# Fitting a helical minibinder to an MmcQ/YjbR family protein

A surface made mostly of β-strands poses a mixed chemical problem. Its nonpolar side chains need covering, while its charged residues and exposed backbone groups need either partners or access to water. Our example is an MmcQ/YjbR family DNA-binding protein from Pseudomonadota, paired with a 77-residue minibinder. All structures and binding effects described here are computed, not measured.

Target sequence: MSIVDDIKDRANQYADVEQGQSCSQTSFKTNKKAFLFIGEQGGRHKAMFKLSASKAEAIELAKAEPKNYQAGSGAWVTARFSDEEPMPTKRWQIWLEESYSLSAKK

Starting binder: RSELARLLEAYSRARTSRERRRLADFIIMLAYANGAKYLDEIRRGVRAASPIARREFVERYRQVAEEMGDENPANFN

Structure prediction before any mutation:
């Protein structure tokens, strides 16, 4: 089972999740707000997470691993990875939980 | 030429609101995925489009920003 399947499976286990398609990516929403986009780009997986507490970590990762992480001025952070070089399991689990929690509020 | 430049060029040439909405969604998602430096290029490209296309982009951006939970969305007016 690939890391993408693991991430999608976990996202679907949260309450009140709507899966869809957005800009050639699989989107996951709760409370009409997105908390995960996941798809393919350039032979690699691409996942977007909404972060607050973990944003500082993501900023440092974007400096240290600019091919793998991008952190813009807003809350959204992009990770690029493969089955051969996956995101660390604890990192994507924490980022996904944080992203879901931010969108589930209100 | 960059993916953003191609999308902005296509946006200017699009003949229907449906096609402009589809292209706007891709342009806006690139901004969220790749950071704030794209915003100036998007602003310039949108302002170079017709007044109708510009208004459509601004409205679609507002809708997408709400779905993304963006509390400080960029201004493209």
């Amino acid at each position: 089972m690939s890391i993408v399947d693991d991430i999608k499976d976990r996202a679907n286990q949260y309450a009140d999740v709507e899966q869809g398609q957005s800009c050639s990516q699989t989107s996951f929403k709760t409370n009409k707000k997105a908390f995960l986009f996941i798809g393919e780009q350039g032979g690699r997986h691409k996942a977007m997470f909404k972060l607050s507490a973990s944003k500082a970590e993501a900023i440092e990762l974007a400096k240290a691993e600019p091919k793998n992480y991008q952190a813009g001025s807003g809350a959204w952070v992009t990770a690029r990875f493969s089955d051969e070089e996956p995101m660390p399991t604890k990192r994507w689990q924490i980022w996904l939980e944080e992203s879901y929690s931010l969108s589930a509020k209100k | 030429r960059s993916e953003l430049a191609r999308l902005l060029e296509a946006y200017s040439r699009a003949r229907t609101s449906r096609e402009r909405r589809r292209l706007a969604d891709f342009i806006i998602m690139l901004a969220y995925a790749n950071g704030a430096k794209y915003l100036d290029e998007i602003r310039r490209g949108v302002r170079a489009a017709s007044p109708i296309a510009r208004r459509e982009f601004v409205e679609r951006y507002r809708q997408v920003a709400e779905e993304m939970g963006d509390e400080n969305p960029a201004n493209f007016n």

In the binder's second helix, Phe26 rests on target Cys23, and Met29 on target Phe37 and Met48. Binder Ala33 meets target Met48 and makes a backbone hydrogen bond to target Thr78, while binder Asn34 hydrogen-bonds to target Gln70. From the fourth helix, Glu66, Glu67 and Met68 engage the target's Lys29, Lys33, Ala34, Phe37 and Trp76.

All mutations are in the binder. Each variant is compared with the parent sequence, the best design up to that point.

## D25E and F26W

The binder bearing D25E and F26W is predicted to stick to the target less well than the parent. Glu25 packs against target Cys23, which Asp25 only grazed, but Trp26 loses the contact that Phe26 made with that cysteine. The larger ring may fit poorly here, although the two effects cannot be separated.

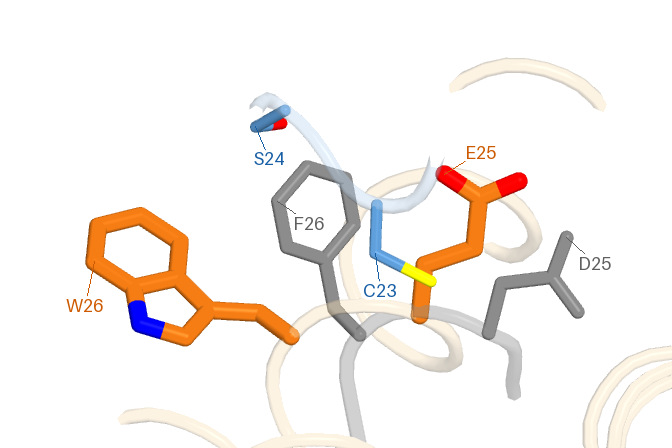
D25E and F26W near target Cys23 and Ser24, with old side chains in gray, new ones in orange and target residues in blue. Here and below, any dashes link polar atoms that lie close in one sampled model; the text counts only contacts that most of the models share.

## E3R, F26Q and A31Y

Should E3R, F26Q and A31Y be adopted, the target is expected to be held far more weakly. In the parent, Glu3 brushes target Gln41, Phe26 covers target Cys23, and Ala31 has no lasting contact. The variant yields no reliable model of the complex, so the contacts cannot identify a cause.

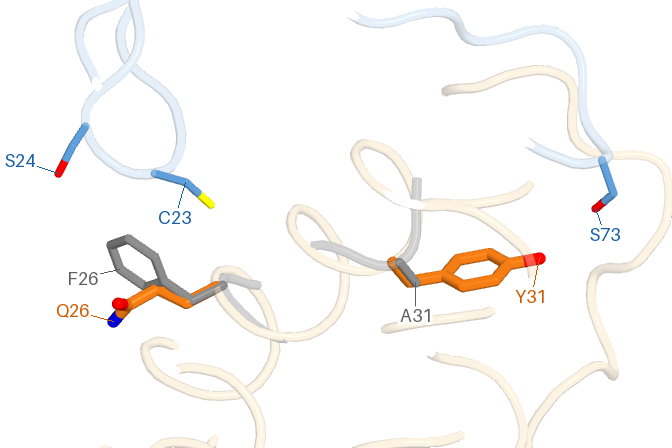
F26Q and A31Y, overlaid on the parent's pose, with target Cys23, Ser24 and Ser73.

## Y32R, E66R and E67D

Computed for Y32R, E66R and E67D: much weaker binding, with no dependable pose. Parent Glu66 makes a backbone hydrogen bond to target Lys33, and Glu67 forms a salt bridge with target Lys29. Arg66 could be repelled by these lysines, and the shorter Asp67 may reach them poorly. Arg32 also introduces charge where tyrosine skimmed target Met48 and Trp76.

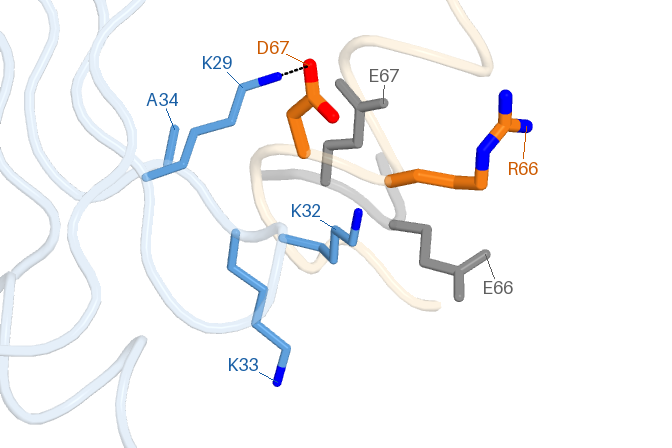
E67D and E66R beside target Lys29, Lys32, Lys33 and Ala34.

## M29L and E66K

The predicted effect of M29L and E66K on affinity is strongly detrimental, and the binder's placement becomes uncertain. Unbranched, flexible Met29 fits against target Phe37 and Met48 in a way that branched leucine may not reproduce. Lys66 again brings positive charge toward target Lys33. Either could be responsible.

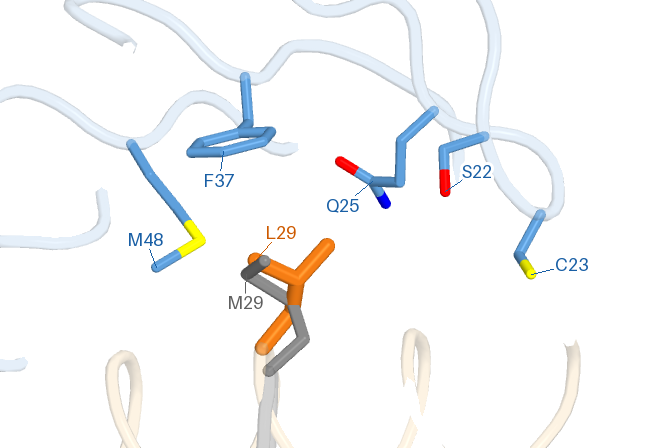
M29L among target Ser22, Cys23, Gln25, Phe37 and Met48.

## G35H, A36V and M68I

The G35H, A36V and M68I variant is modelled as a far weaker binder than the parent, without a trustworthy pose. Met68 lies on target Phe37 and Trp76 and makes a backbone hydrogen bond to the latter; β-branched isoleucine may disturb this fit. His35 could also strain the loop where glycine grazed target Gly72. The replaced Ala36 had no persistent contact.

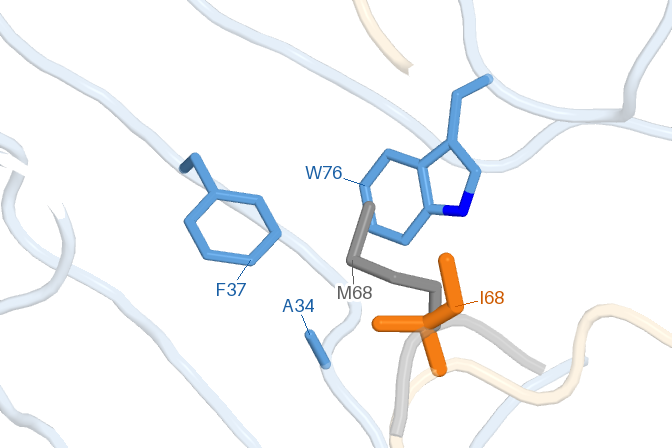
M68I, overlaid on the parent's pose, with target Ala34, Phe37 and Trp76.

## A36P, P51G and E67I

The binder bearing A36P, P51G and E67I is predicted to stick better than the parent. Ile67 trades the salt bridge with target Lys29 for packing, plausibly along the lysine's hydrocarbon stem, and keeps the backbone-to-backbone hydrogen bond with target Ala34. Pro36 now brushes target Gly72 and Ser73, while position 51 stays out of contact.

Binder Ala31 and Tyr32 also gain backbone hydrogen bonds to target Ser73, and Tyr32 packs against it. Proline may steady the start of the third helix, but the credit belongs to the set. All three mutations enter the parent sequence.

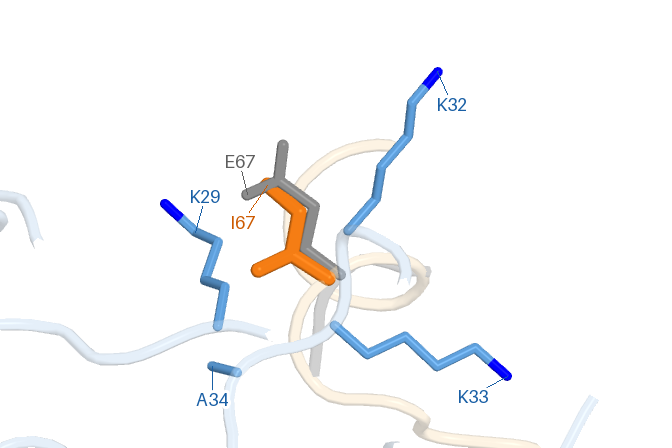
E67I beside target Lys29, Lys32, Lys33 and Ala34.

## F26Q and A31Y

Should F26Q and A31Y be adopted, the target is expected to be held more tightly. Tyr31 keeps the backbone hydrogen bond to target Ser73 and adds packing against it. Gln26 leaves target Cys23, but binder Met29 takes up that contact, and binder Asn34 gains a backbone hydrogen bond to target Gln70. A ring at position 26 thus appears dispensable.

Both mutations are carried forward. They fared badly earlier, alongside E3R and in a different parent, so context evidently matters.

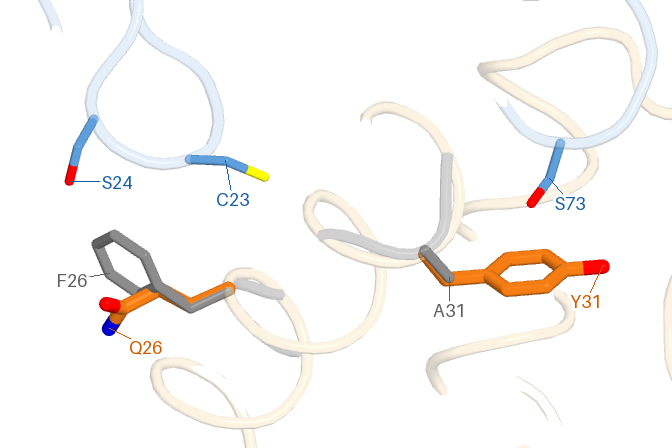
A31Y and F26Q with target Cys23, Ser24 and Ser73.

## Y32I, G35I and K37E

Computed for Y32I, G35I and K37E: far weaker binding and no convincing pose. Parent Tyr32 packs on target Ser73 and pairs with its backbone, while Gly35 lies close to target Ala71, Gly72 and Ser73. Two β-branched residues may crowd this close approach. Glu37 also reverses a charge near target Gln70.

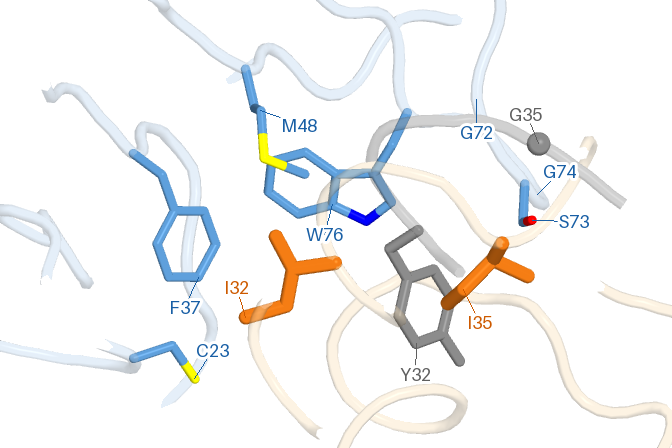
Y32I and G35I, overlaid on the parent's pose, with target residues including Phe37, Met48, Gly72, Ser73 and Trp76.

## A33P and P36L

The expected effect of A33P and P36L on affinity is severely detrimental, leaving the complex poorly defined. Ala33 packs on target Met48 and makes a backbone hydrogen bond to target Thr78. Proline lacks an amide hydrogen and could distort the helix there. Leu36, conversely, removes a rigid ring beside target Gly72 and Ser73.

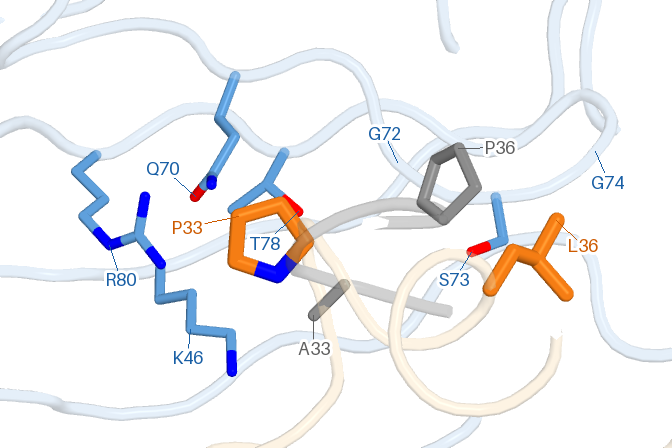
A33P and P36L, overlaid on the parent's pose, with target residues including Gln70, Gly72, Ser73 and Thr78.

## K37E, E66L and I67A

The K37E, E66L and I67A variant is predicted to be a much weaker binder, with no settled position on the target. Alanine is probably too short to replace Ile67 against target Lys29, and Leu66 removes a negative charge near target Lys33. K37E, near target Gln70, has now appeared in two poor variants, but never alone.

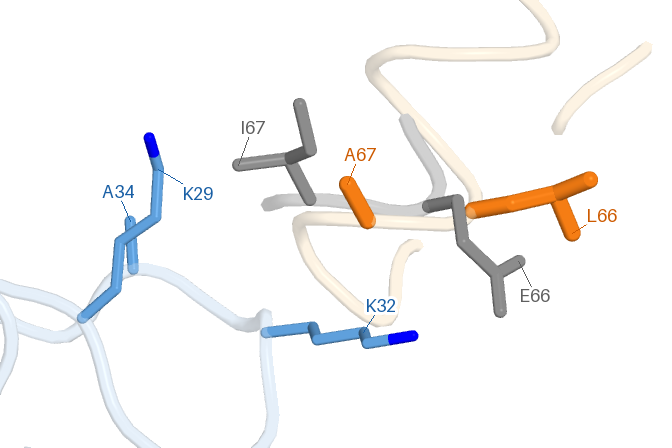
I67A and E66L, overlaid on the parent's pose, with target Lys29, Lys32 and Ala34.

## Y31Q, N34L and I67R

The binder bearing Y31Q, N34L and I67R is modelled as sticking far less well, and its pose is unresolved. Each mutation alters a contact residue. Gln31 removes the ring on target Ser73, Leu34 replaces a polar amide against target Gln70, and Arg67 may be repelled by target Lys29.

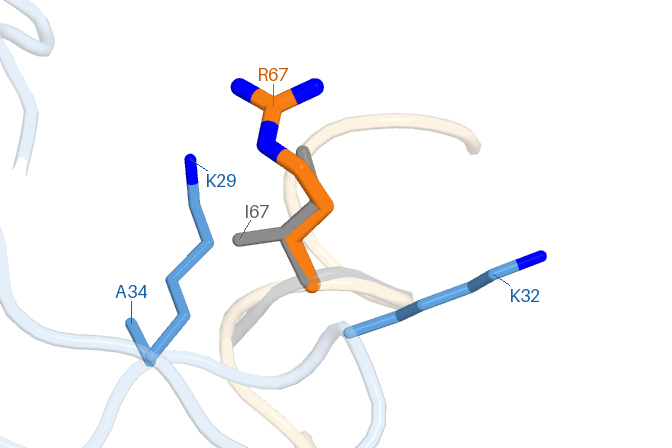
I67R, overlaid on the parent's pose, with target Lys29, Lys32 and Ala34.

## Y61F and N72K

Should Y61F and N72K be adopted, the target is expected to be held about equally tightly. Neither position makes sustained contact before or after, which probably explains why losing a hydroxyl and gaining a charge matter so little. The parent sequence is retained.

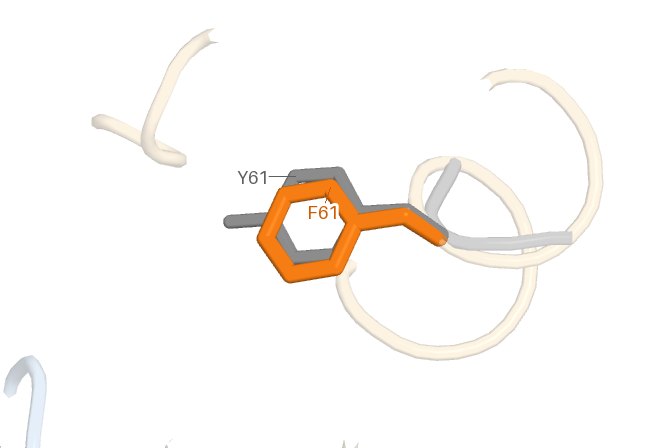
Y61F, with no target residue near enough to draw.

## D25F, Y32R and N34F

Computed for D25F, Y32R and N34F: greatly weakened binding, with no credible pose. In this parent, Asp25 packs on target Cys23, Tyr32 on target Ser73, and Asn34 on target Gln70. Phe34 may be too bulky and nonpolar for its setting, and Arg32 may substitute poorly for an aromatic ring. Their shares, and that of Phe25, are unknown.

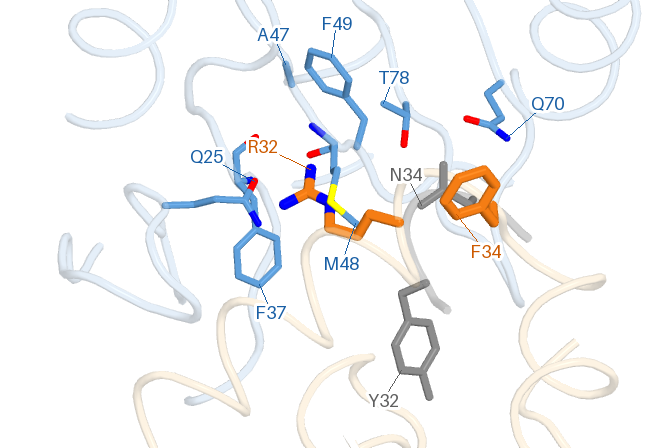
N34F and Y32R, overlaid on the parent's pose, with target residues including Phe37, Met48, Gln70 and Thr78.

## M29Y, P36E and M68L

The predicted effect of M29Y, P36E and M68L on affinity is highly detrimental, and no reliable complex emerges. Both methionines pack on target Phe37, with Met29 also reaching target Cys23 and Met48, and Met68 reaching target Trp76. Ringed or branched replacements may follow this surface less closely. The loss of Pro36 could contribute too.

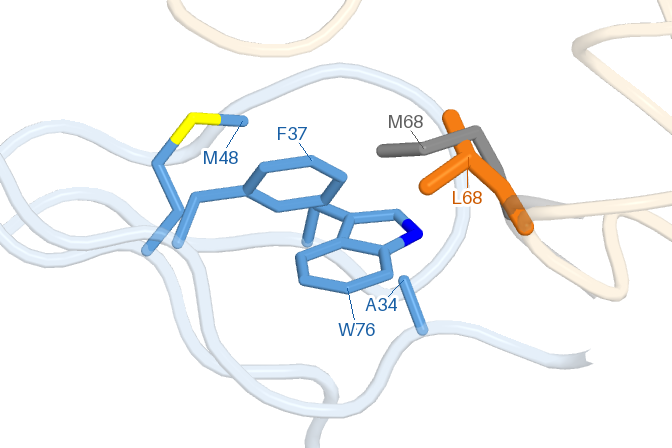
M68L, overlaid on the parent's pose, with target Ala34, Phe37, Met48 and Trp76.

## E3R and V46L

The E3R and V46L variant is predicted to be a stronger binder than the parent. Arg3 just reaches target Gln41, with which Glu3 had no regular contact, and position 46 remains off the interface. Binder Glu66 regains its backbone hydrogen bond to target Lys33. These small changes do not fully explain the gain, which may be indirect. Both mutations join the parent sequence.

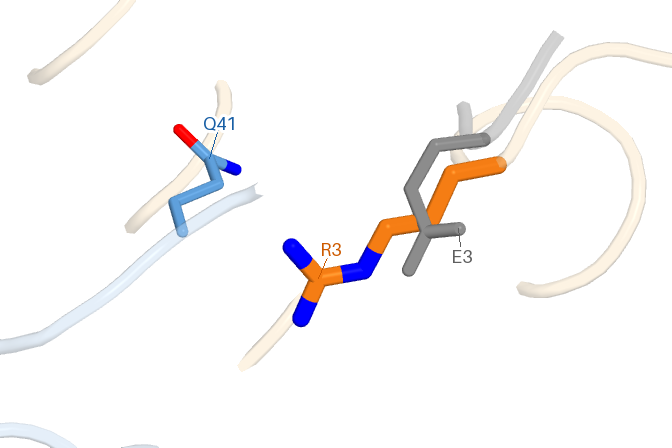
E3R near target Gln41.

## L39E and E59Q

The binder bearing L39E and E59Q is expected to stick about as well as the parent. Neither position engages the target in either design. Binder Gly35 gains a backbone hydrogen bond to target Ser73, but without evident benefit, so the parent stands.

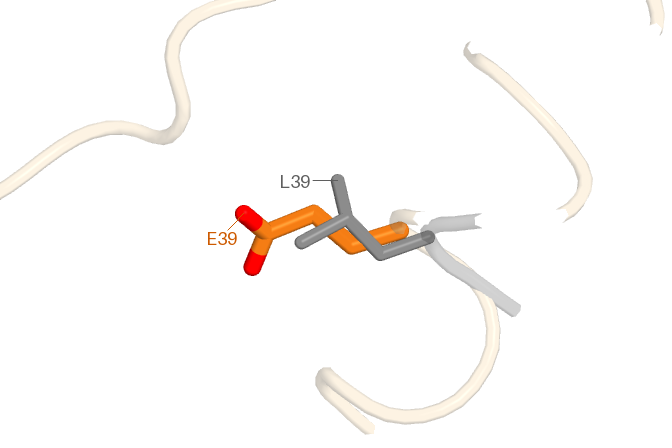
L39E, with no target residue within drawing range.

## L39E and Q63E

Should L39E and Q63E be adopted, the target is predicted to be held more weakly. Both positions lie outside the interface, yet binder Asn34 loses its packing and backbone hydrogen bond with target Gln70, and binder Pro36 no longer packs on target Ser73. Since L39E was tolerated alongside E59Q, the cause may be Q63E or the added negative charge overall. Neither mutation is kept.

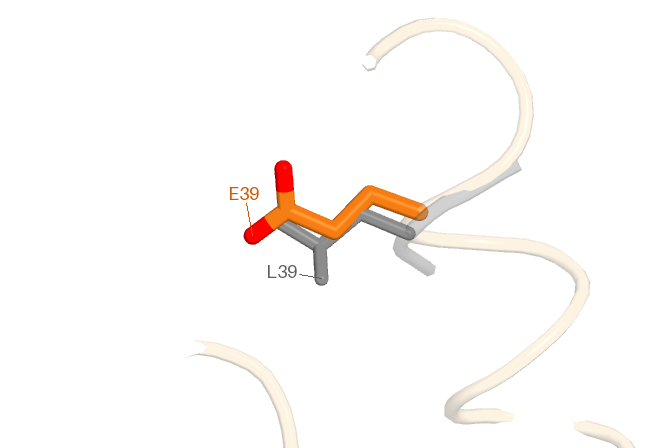
L39E, with no target residue close enough to show.

## The resulting design

The best design combines E3R, F26Q, A31Y, A36P, V46L, P51G and E67I. It is predicted to bind far better than the starting sequence, and its interface is modelled with confidence.

Final binder: RSRLARLLEAYSRARTSRERRRLADQIIMLYYANGPKYLDEIRRGLRAASGIARREFVERYRQVAEIMGDENPANFN

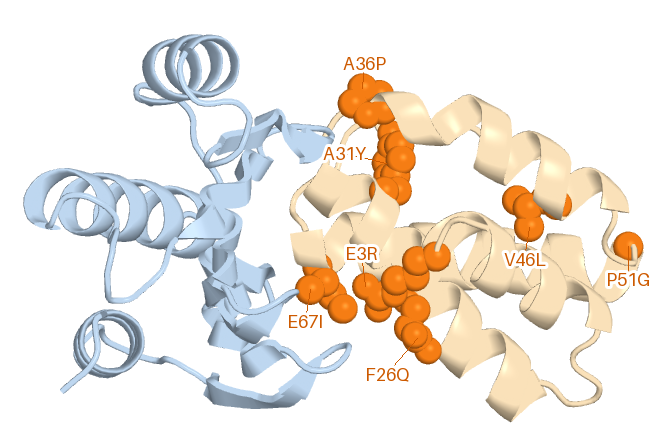
The final complex, with the target in pale blue, the binder in pale orange and side chains that differ from the start as orange spheres.

## What this target asks of a binder

The predictions favor flexible, nonpolar methionines at binder positions 29 and 68, together covering target Cys23, Phe37, Met48 and Trp76. Around target Ser73, they favor aromatic Tyr31 and Tyr32, a compact Gly35 and a rigid Pro36. Small Ala33 fits against target Met48 and Thr78, while polar Asn34 hydrogen-bonds to target Gln70 and Arg80. Beside the lysines, they favor acidic Glu66, which now forms a salt bridge with target Lys33, and nonpolar Ile67, which packs on target Lys29 and pairs with the backbone of target Ala34.

The same predictions argue against positive charge at binder positions 32, 66 and 67, branched or aromatic substitutes for the methionines, proline at 33, and bulky side chains at 34 and 35. Because every variant changes several residues, these preferences remain inferences from combinations.